Biochemist: The target is a RidA family protein from Oscillospiraceae: MKELVVSKNVFVTDDFSQAMKVGDLLYLSGITARNEKGEILEKDFEAQTVRIFKNIESILKEAGAVLDDVIKFTVYLKDINNLGKFRELRNQFFSAPRPPSTAVEVTGLVPGAIVEVEVIVDCGKR

The starting antibody Fv, numbered sequentially along each chain, is: VH: QVQLVQSGAEVKKPGASVKVSCKAFGYTFTSVAMHWVRQAPGQGLEWVGWILVEFDIPRYAQKFQGRVTMTRDTSISTAYMELSRLRSDDTAVYYCARPNIDSLSGFDSWGQGTMVTVSS VL: DIQMTQSPSSVSASVGDRVTIACQASQYISDSLNWYQQRPGKAPQLLIYKATSLQSGVPSRFSGSGSGTDFTLTINSLQPEDFATYYCQQDKSSPYTFGGGTKLEIK

Backbone model:
Amino acid sequence: MKELVVSKNVFVTDDFSQAMKVGDLLYLSGITARNEKGEILEKDFEAQTVRIFKNIESILKEAGAVLDDVIKFTVYLKDINNLGKFRELRNQFFSAPRPPSTAVEVTGLVPGAIVEVEVIVDCGKR
Amino acid sequence: QVQLVQSGAEVKKPGASVKVSCKAFGYTFTSVAMHWVRQAPGQGLEWVGWILVEFDIPRYAQKFQGRVTMTRDTSISTAYMELSRLRSDDTAVYYCARPNIDSLSGFDSWGQGTMVTVSS
Amino acid sequence: DIQMTQSPSSVSASVGDRVTIACQASQYISDSLNWYQQRPGKAPQLLIYKATSLQSGVPSRFSGSGSGTDFTLTINSLQPEDFATYYCQQDKSSPYTFGGGTKLEIK
């Protein structure tokens, strides 16, 4: 049974869903540093990464989940040299053991974005 | 009119701490990071760090890690930089600066600077 | 960290001259380069952002060029008020490092 999960504190669009729950698993869209108006107001990599984690957290709260319920990361970077900074920030927001993660460098993301994160979450433990 | 107003000059002894304030006017304080830059007498500009004002998350240049603390109080639109275990080579003018809100590039607003003198 | 190398460290010139200041990044920074002017006793002032964009209120005799790792500030027809120190700065990646500066002195 498919169930949409929506946070009003994160950018809402008709073009895609923020998250969809199927059974106990929650699949998030790729999340960028967009505010609720769809604007990216940070240029800095670490600033965008923090906002992404805050956006993810807001969506997870609507499903009764927390950041440590994440079971898979996929990370899209405009510059692979930022991977170390990403990992440092992630380790501040997410406890060990860390879930499986993929990180890749990409030619482009939506205008203004230099990082995008996609996660899968296990809501069943709640 | 964007304006950044800093606290006054400080004279300190080695080993002491100093806390410099930077009050922001004319824009939404939480909308961009606040940066700190210093300049020793007769020397160039050196980036010290920045704070994500909205989230209260600072990042520091490695040279200052462990000695600098950047904080803010959003209720009075003020950012702070505290430098501890002062040495004579910390004598400098300390600036707060912020990026242009629209372009997000370049520090288009700077505080007037705060001279910190560390005399042995 | 991205190191910014600025040259020359000083230059002597006359009013009316054309001056070029170079800035080189230790790694690719695309167009994420800014130029500042600092007069003695004053805070720096932004001249150029995104390598080539002129900040509002800055005279058109200032121009920026370059991309990637090699950047240039050009001042056409120097005026008396242009004798100052000039800094480049990258804002691609923190720490947001500055070049060592170029002092432009009257000849």

Structural biologist: Every structure and effect we discuss comes from a computed prediction of the interface, not from measurement.

Biochemist: Does heavy-chain W50L/E54Y with light-chain D91W hurt binding?

Structural biologist: Yes, it badly hurts predicted binding, so the starting design stays. Originally, heavy-chain Trp50 rests against target Asp44, Glu46 and Ala47, while heavy-chain Glu54 and light-chain Asp91 form salt bridges with target Arg51 and Lys43, respectively. Losing that ring and those charges is plausibly costly, but the mutant cannot be placed reliably, so its contacts are unknown.

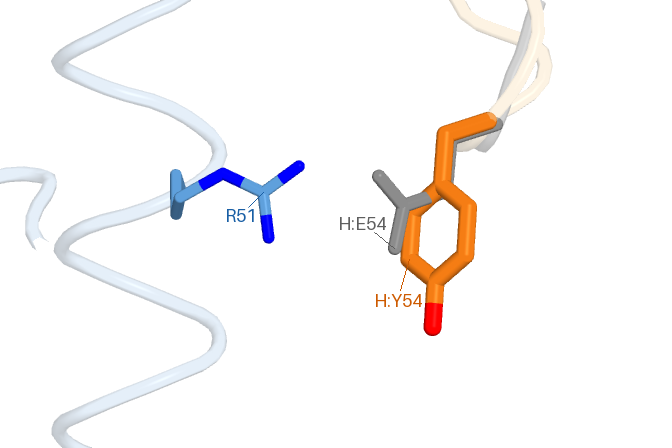
Heavy-chain E54Y is overlaid on the earlier pose near target Arg51, with the old side chain gray, the new one orange and the target blue. Only one of the repeated predictions is pictured each time, with dashes for its possible hydrogen bonds; the text follows the consensus of the predictions, so the two can differ.

Biochemist: Does light-chain S94Y make the association less stable?

Structural biologist: No, the modelled association becomes more stable, making this the best design so far. Serine hydrogen-bonds to target Glu46 and Lys85; tyrosine keeps the Glu46 bond and lies against Lys85. The antibody also shifts, bringing the backbone of heavy-chain Ser31 and Ala33 into hydrogen bonds with target Lys43 and Asp44. The gain may reflect both the larger side chain and this repositioning.

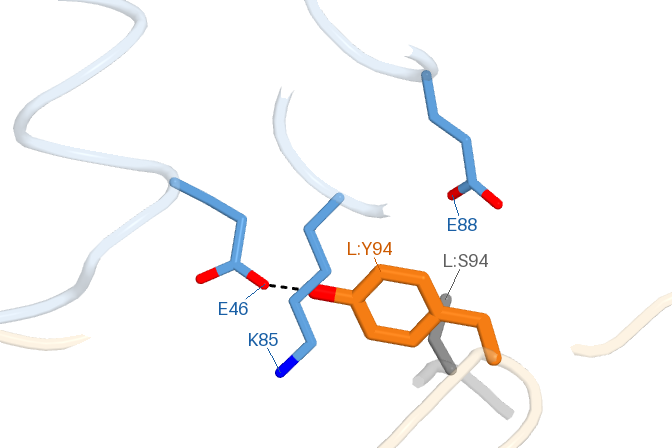
Light-chain S94Y is shown with target Glu46, Lys85 and Glu88, the old binder overlaid on the new pose.

Biochemist: Could heavy-chain L52I with light-chain D31N/T52S give a tighter hold?

Structural biologist: Yes, a tighter hold is predicted, and all three carry forward. The contacts don't explain it. Heavy-chain Ile52 meets target Glu46 and Ala47 as leucine does, light-chain residue 31 only grazes target Asn81 either way, and light-chain residue 52 makes no lasting contact.

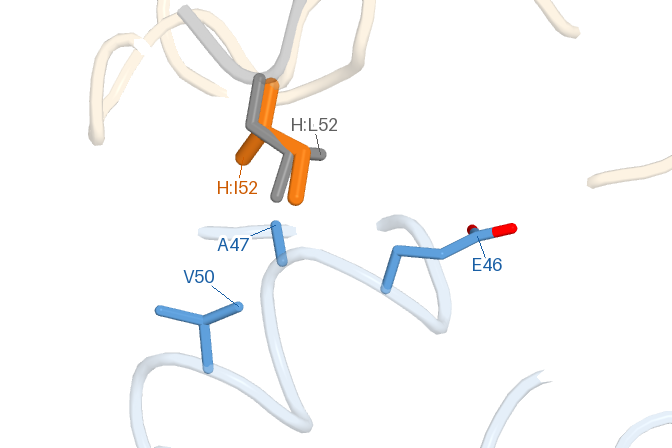
Heavy-chain L52I is shown beside target Glu46, Ala47 and Val50.

Biochemist: Tell me what heavy-chain A33S/L104Y/S105A does to affinity.

Structural biologist: It leaves predicted affinity about unchanged and isn't kept. Heavy-chain Ser33 adds a hydrogen bond to target Asp44, tyrosine at 104 covers target Lys43 and Asp44 as leucine does, and position 105 stays disengaged. The new bond may merely replace one to water.

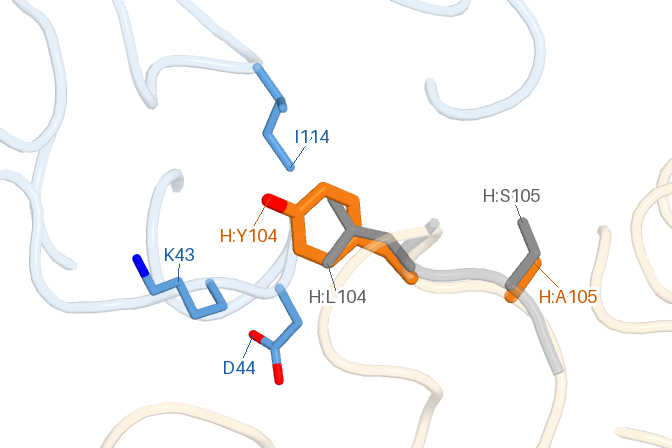
Heavy-chain L104Y/S105A is shown with target Lys43, Asp44 and Ile114.

Biochemist: Is heavy-chain V53P/L104Y with light-chain S93L a gain-of-affinity combination?

Structural biologist: Yes, computed affinity improves, and this becomes the best design so far. Heavy-chain Tyr104 now reaches target Ile114 as well as Lys43 and Asp44. Light-chain Leu93 settles against target Gly84, where serine has no consistent contact. Heavy-chain Pro53, like valine, has no steady partner but might stiffen its loop. Added nonpolar contact could explain the gain, though no substitution can be credited alone.

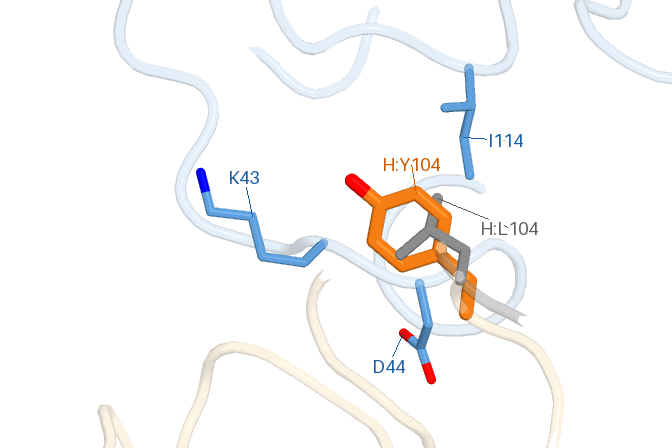
Heavy-chain L104Y is shown with target Lys43, Asp44 and Ile114.

Biochemist: Does heavy-chain W50H with light-chain S30N/K92Y hurt binding?

Structural biologist: Yes, predicted binding suffers, and the mutant is dropped. Heavy-chain Trp50 spans target Glu46 and Leu89, whereas the smaller histidine reaches only Glu46. At target Asn81, light-chain Asn30 keeps serine's hydrogen bond and adds packing, while light-chain Tyr92 trades lysine's bond for packing. Either site could be responsible.

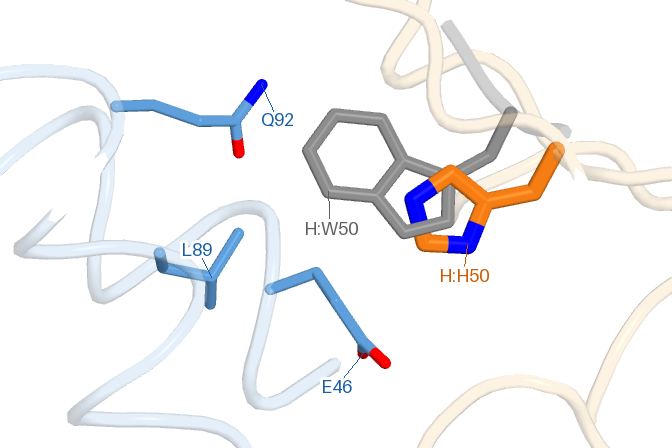
Heavy-chain W50H is shown near target Glu46, Leu89 and Gln92.

Biochemist: Does heavy-chain R59W make the association less stable?

Structural biologist: No, modelled stability is about the same, so arginine stays. It forms a salt bridge with target Glu88 and hydrogen-bonds to that residue's backbone and to Gln92. Tryptophan instead leans on target Leu89 and Gln92, suggesting that broad packing can substitute for those polar contacts.

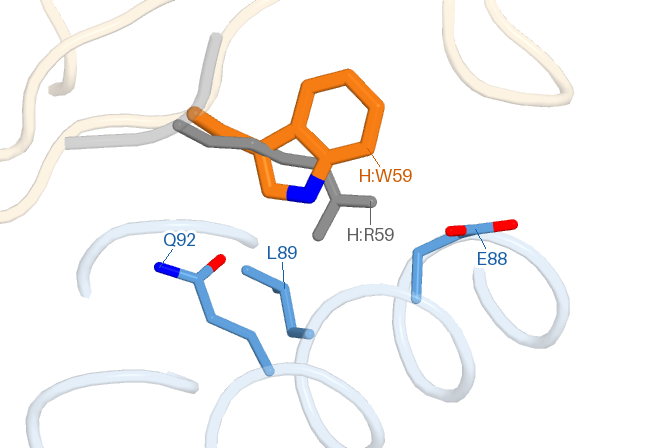
Heavy-chain R59W is shown with target Glu88, Leu89 and Gln92.

Biochemist: Could heavy-chain R59W/Y104N with light-chain K92R give a tighter hold?

Structural biologist: No, the predicted hold stays similar, and nothing carries forward. Heavy-chain Trp59 again replaces polar bonds with packing, and light-chain Arg92 preserves the hydrogen bond to target Asn81. Heavy-chain Asn104 only brushes the patch that tyrosine covers, so that ring appears dispensable, at least in this combination.

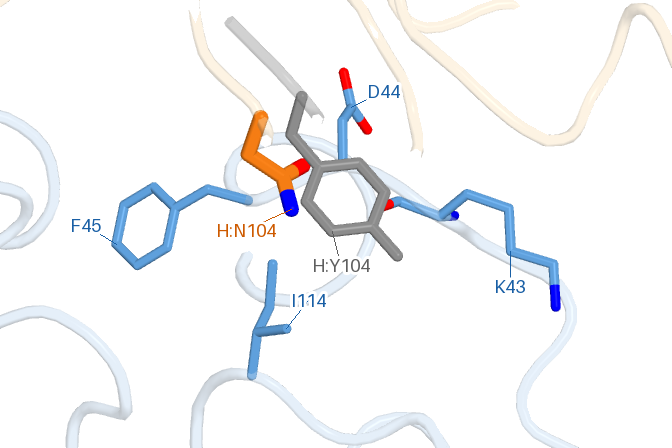
Heavy-chain Y104N is shown with target Lys43, Asp44, Phe45 and Ile114.

Biochemist: Tell me what heavy-chain W50H alone does to affinity.

Structural biologist: It lowers predicted affinity, so tryptophan stays. Histidine again touches target Glu46 but loses Leu89, and heavy-chain Pro99 loses contact with target Asp44. This isolates a cost at position 50, probably because the larger, more hydrophobic ring bridges two target helices.

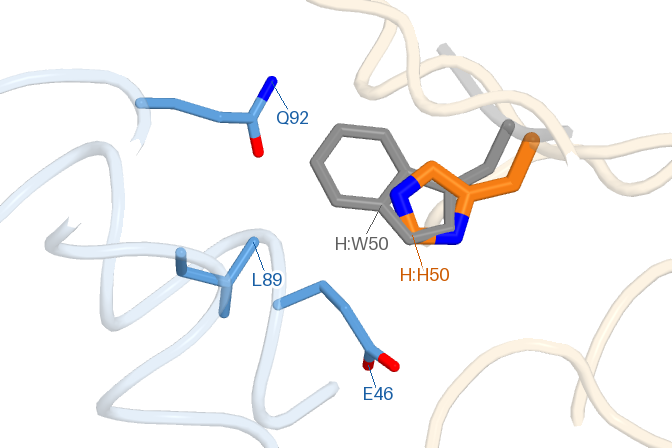
Heavy-chain W50H is shown beside target Glu46, Leu89 and Gln92.

Biochemist: Is heavy-chain I52M/R59S with light-chain K92F a gain-of-affinity combination?

Structural biologist: No, it sharply reduces computed affinity and is discarded. Heavy-chain Met52 retains target Ala47 and Val50 but loses Glu46. Heavy-chain Ser59 gives up target Glu88 and scarcely reaches Gln92, and light-chain Phe92 touches target Asn81 without lysine's hydrogen bond. Unlike tryptophan, serine offers little in exchange for arginine's bonds, which may contribute.

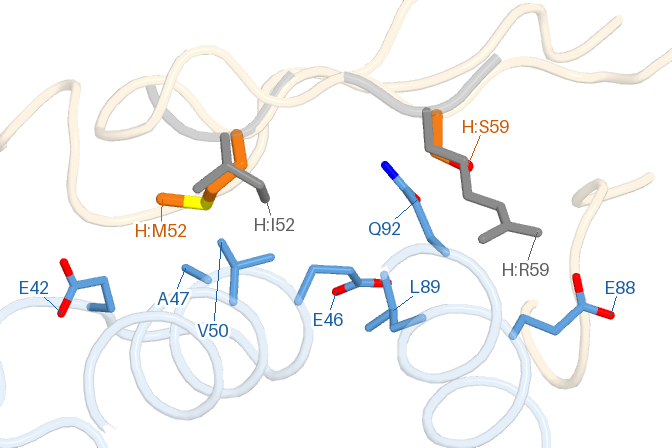
Heavy-chain I52M/R59S is shown with target residues including Glu46, Ala47, Val50, Glu88 and Gln92.

Biochemist: Does light-chain K92Y/L93I/Y94T hurt binding?

Structural biologist: No, predicted binding is essentially unchanged, and the best design so far stands. Light-chain Tyr92 swaps a hydrogen bond for packing at target Asn81, and light-chain Ile93 touches target Glu88 as well as Gly84. Threonine at 94 abandons target Glu46 and Lys85 but hydrogen-bonds to Glu88, while heavy-chain Arg59 loses its salt bridge there. Gains and losses seem to cancel.

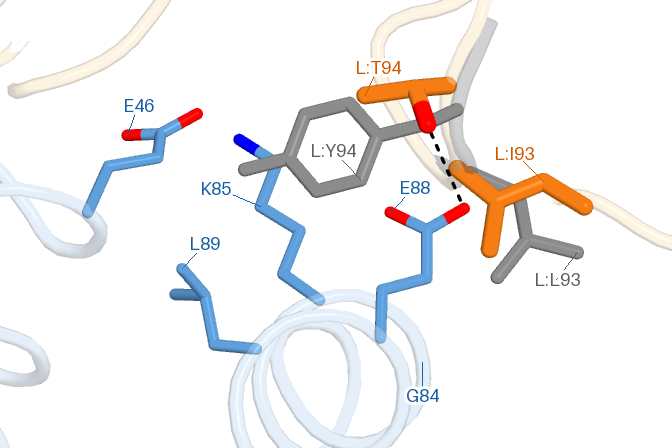
Light-chain L93I/Y94T is shown with target Glu46, Gly84, Lys85, Glu88 and Leu89.

Biochemist: Does light-chain Y94T alone make the association less stable?

Structural biologist: No, modelled stability is about the same, and tyrosine is retained. It lies across target Glu46, Lys85 and Glu88 and hydrogen-bonds to Glu46, whereas threonine both packs against and bonds to Glu88. Apparently either way of combining packing with hydrogen bonding serves.

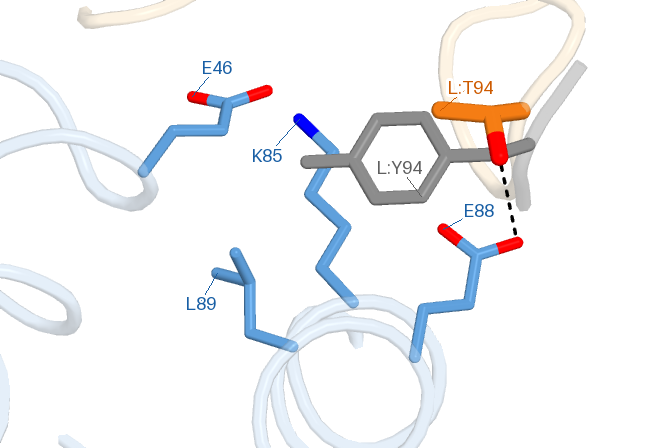
Light-chain Y94T is shown with target Glu46, Lys85, Glu88 and Leu89.

Biochemist: Could heavy-chain R59T/Y104D with light-chain Y96D give a tighter hold?

Structural biologist: No, a far looser hold is predicted, so none is kept. Heavy-chain Thr59 still bonds to target Gln92 but loses Glu88. Heavy-chain Asp104 leaves target Lys43, Asp44 and Ile114 for a hydrogen bond to Asn82. Light-chain Asp96 forms a salt bridge with target Lys85 but loses tyrosine's bond to Glu46. Shedding bulk and adding negative charge near the target's acidic residues could both matter.

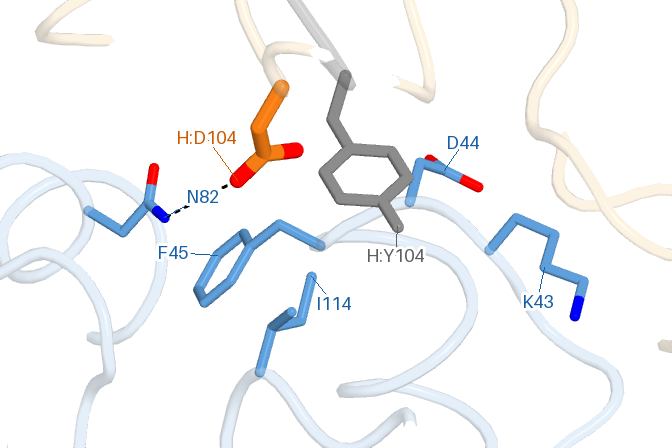
Heavy-chain Y104D is shown with target Lys43, Asp44, Phe45, Asn82 and Ile114.

Biochemist: Tell me what heavy-chain V32A/F55M with light-chain Y94S does to affinity.

Structural biologist: It greatly lowers predicted affinity and is rejected. Heavy-chain Ala32 hardly reaches target Asp44, which valine rests against. Heavy-chain Met55 meets target Val50, Arg51 and Lys54 as phenylalanine does, though without a flat ring. Light-chain Ser94 hydrogen-bonds to target Glu88 but lacks tyrosine's packing, and heavy-chain Arg59 loses its salt bridge. Thinner packing at several sites is a plausible cause.

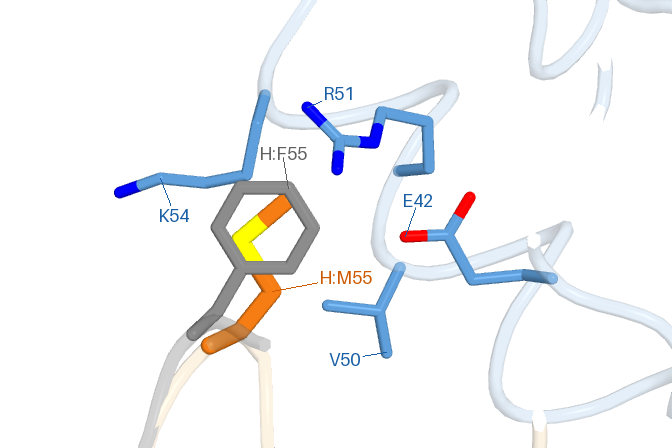
Heavy-chain F55M is shown with target Glu42, Val50, Arg51 and Lys54.

Biochemist: Which design is best overall?

Structural biologist: The one carrying heavy-chain L52I/V53P/L104Y and light-chain D31N/T52S/S93L/S94Y. Its interface is confidently modelled, and it is predicted to bind far better than the start: VH: QVQLVQSGAEVKKPGASVKVSCKAFGYTFTSVAMHWVRQAPGQGLEWVGWIIPEFDIPRYAQKFQGRVTMTRDTSISTAYMELSRLRSDDTAVYYCARPNIDSYSGFDSWGQGTMVTVSS VL: DIQMTQSPSSVSASVGDRVTIACQASQYISNSLNWYQQRPGKAPQLLIYKASSLQSGVPSRFSGSGSGTDFTLTINSLQPEDFATYYCQQDKLYPYTFGGGTKLEIK

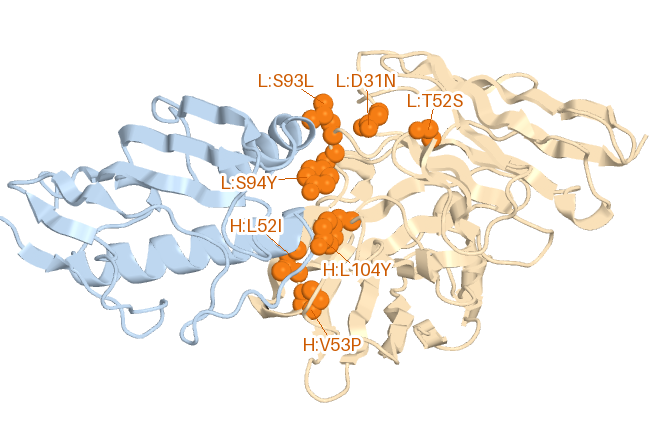
The final complex shows the target in pale blue and the binder in pale orange, with side chains changed from the start as orange spheres.

Biochemist: What does this target want from a binder?

Structural biologist: The clearest predicted preferences are tryptophan over histidine at heavy-chain 50, spanning target Glu46 and Leu89, and a side chain at light-chain 94 that both packs and hydrogen-bonds, whether tyrosine or threonine. Heavy-chain 59 accepts arginine or tryptophan, both long enough to lie against the target helix carrying Glu88 and Gln92.

Less certainly, because the evidence comes from combined substitutions, the predictions favor nonpolar contact from heavy-chain Val32, Ile52 and Phe55 along the target from Asp44 to Lys54, and from light-chain Leu93 at target Gly84. They also favor keeping light-chain Tyr96 bonded to target Glu46 and Lys85. Heavy-chain 104 and light-chain 92 tolerate some variety. The predictions argue against shrinking several contact residues together, and against combinations that put a short side chain at heavy-chain 59 or add acidic ones near target Asp44 and Glu46.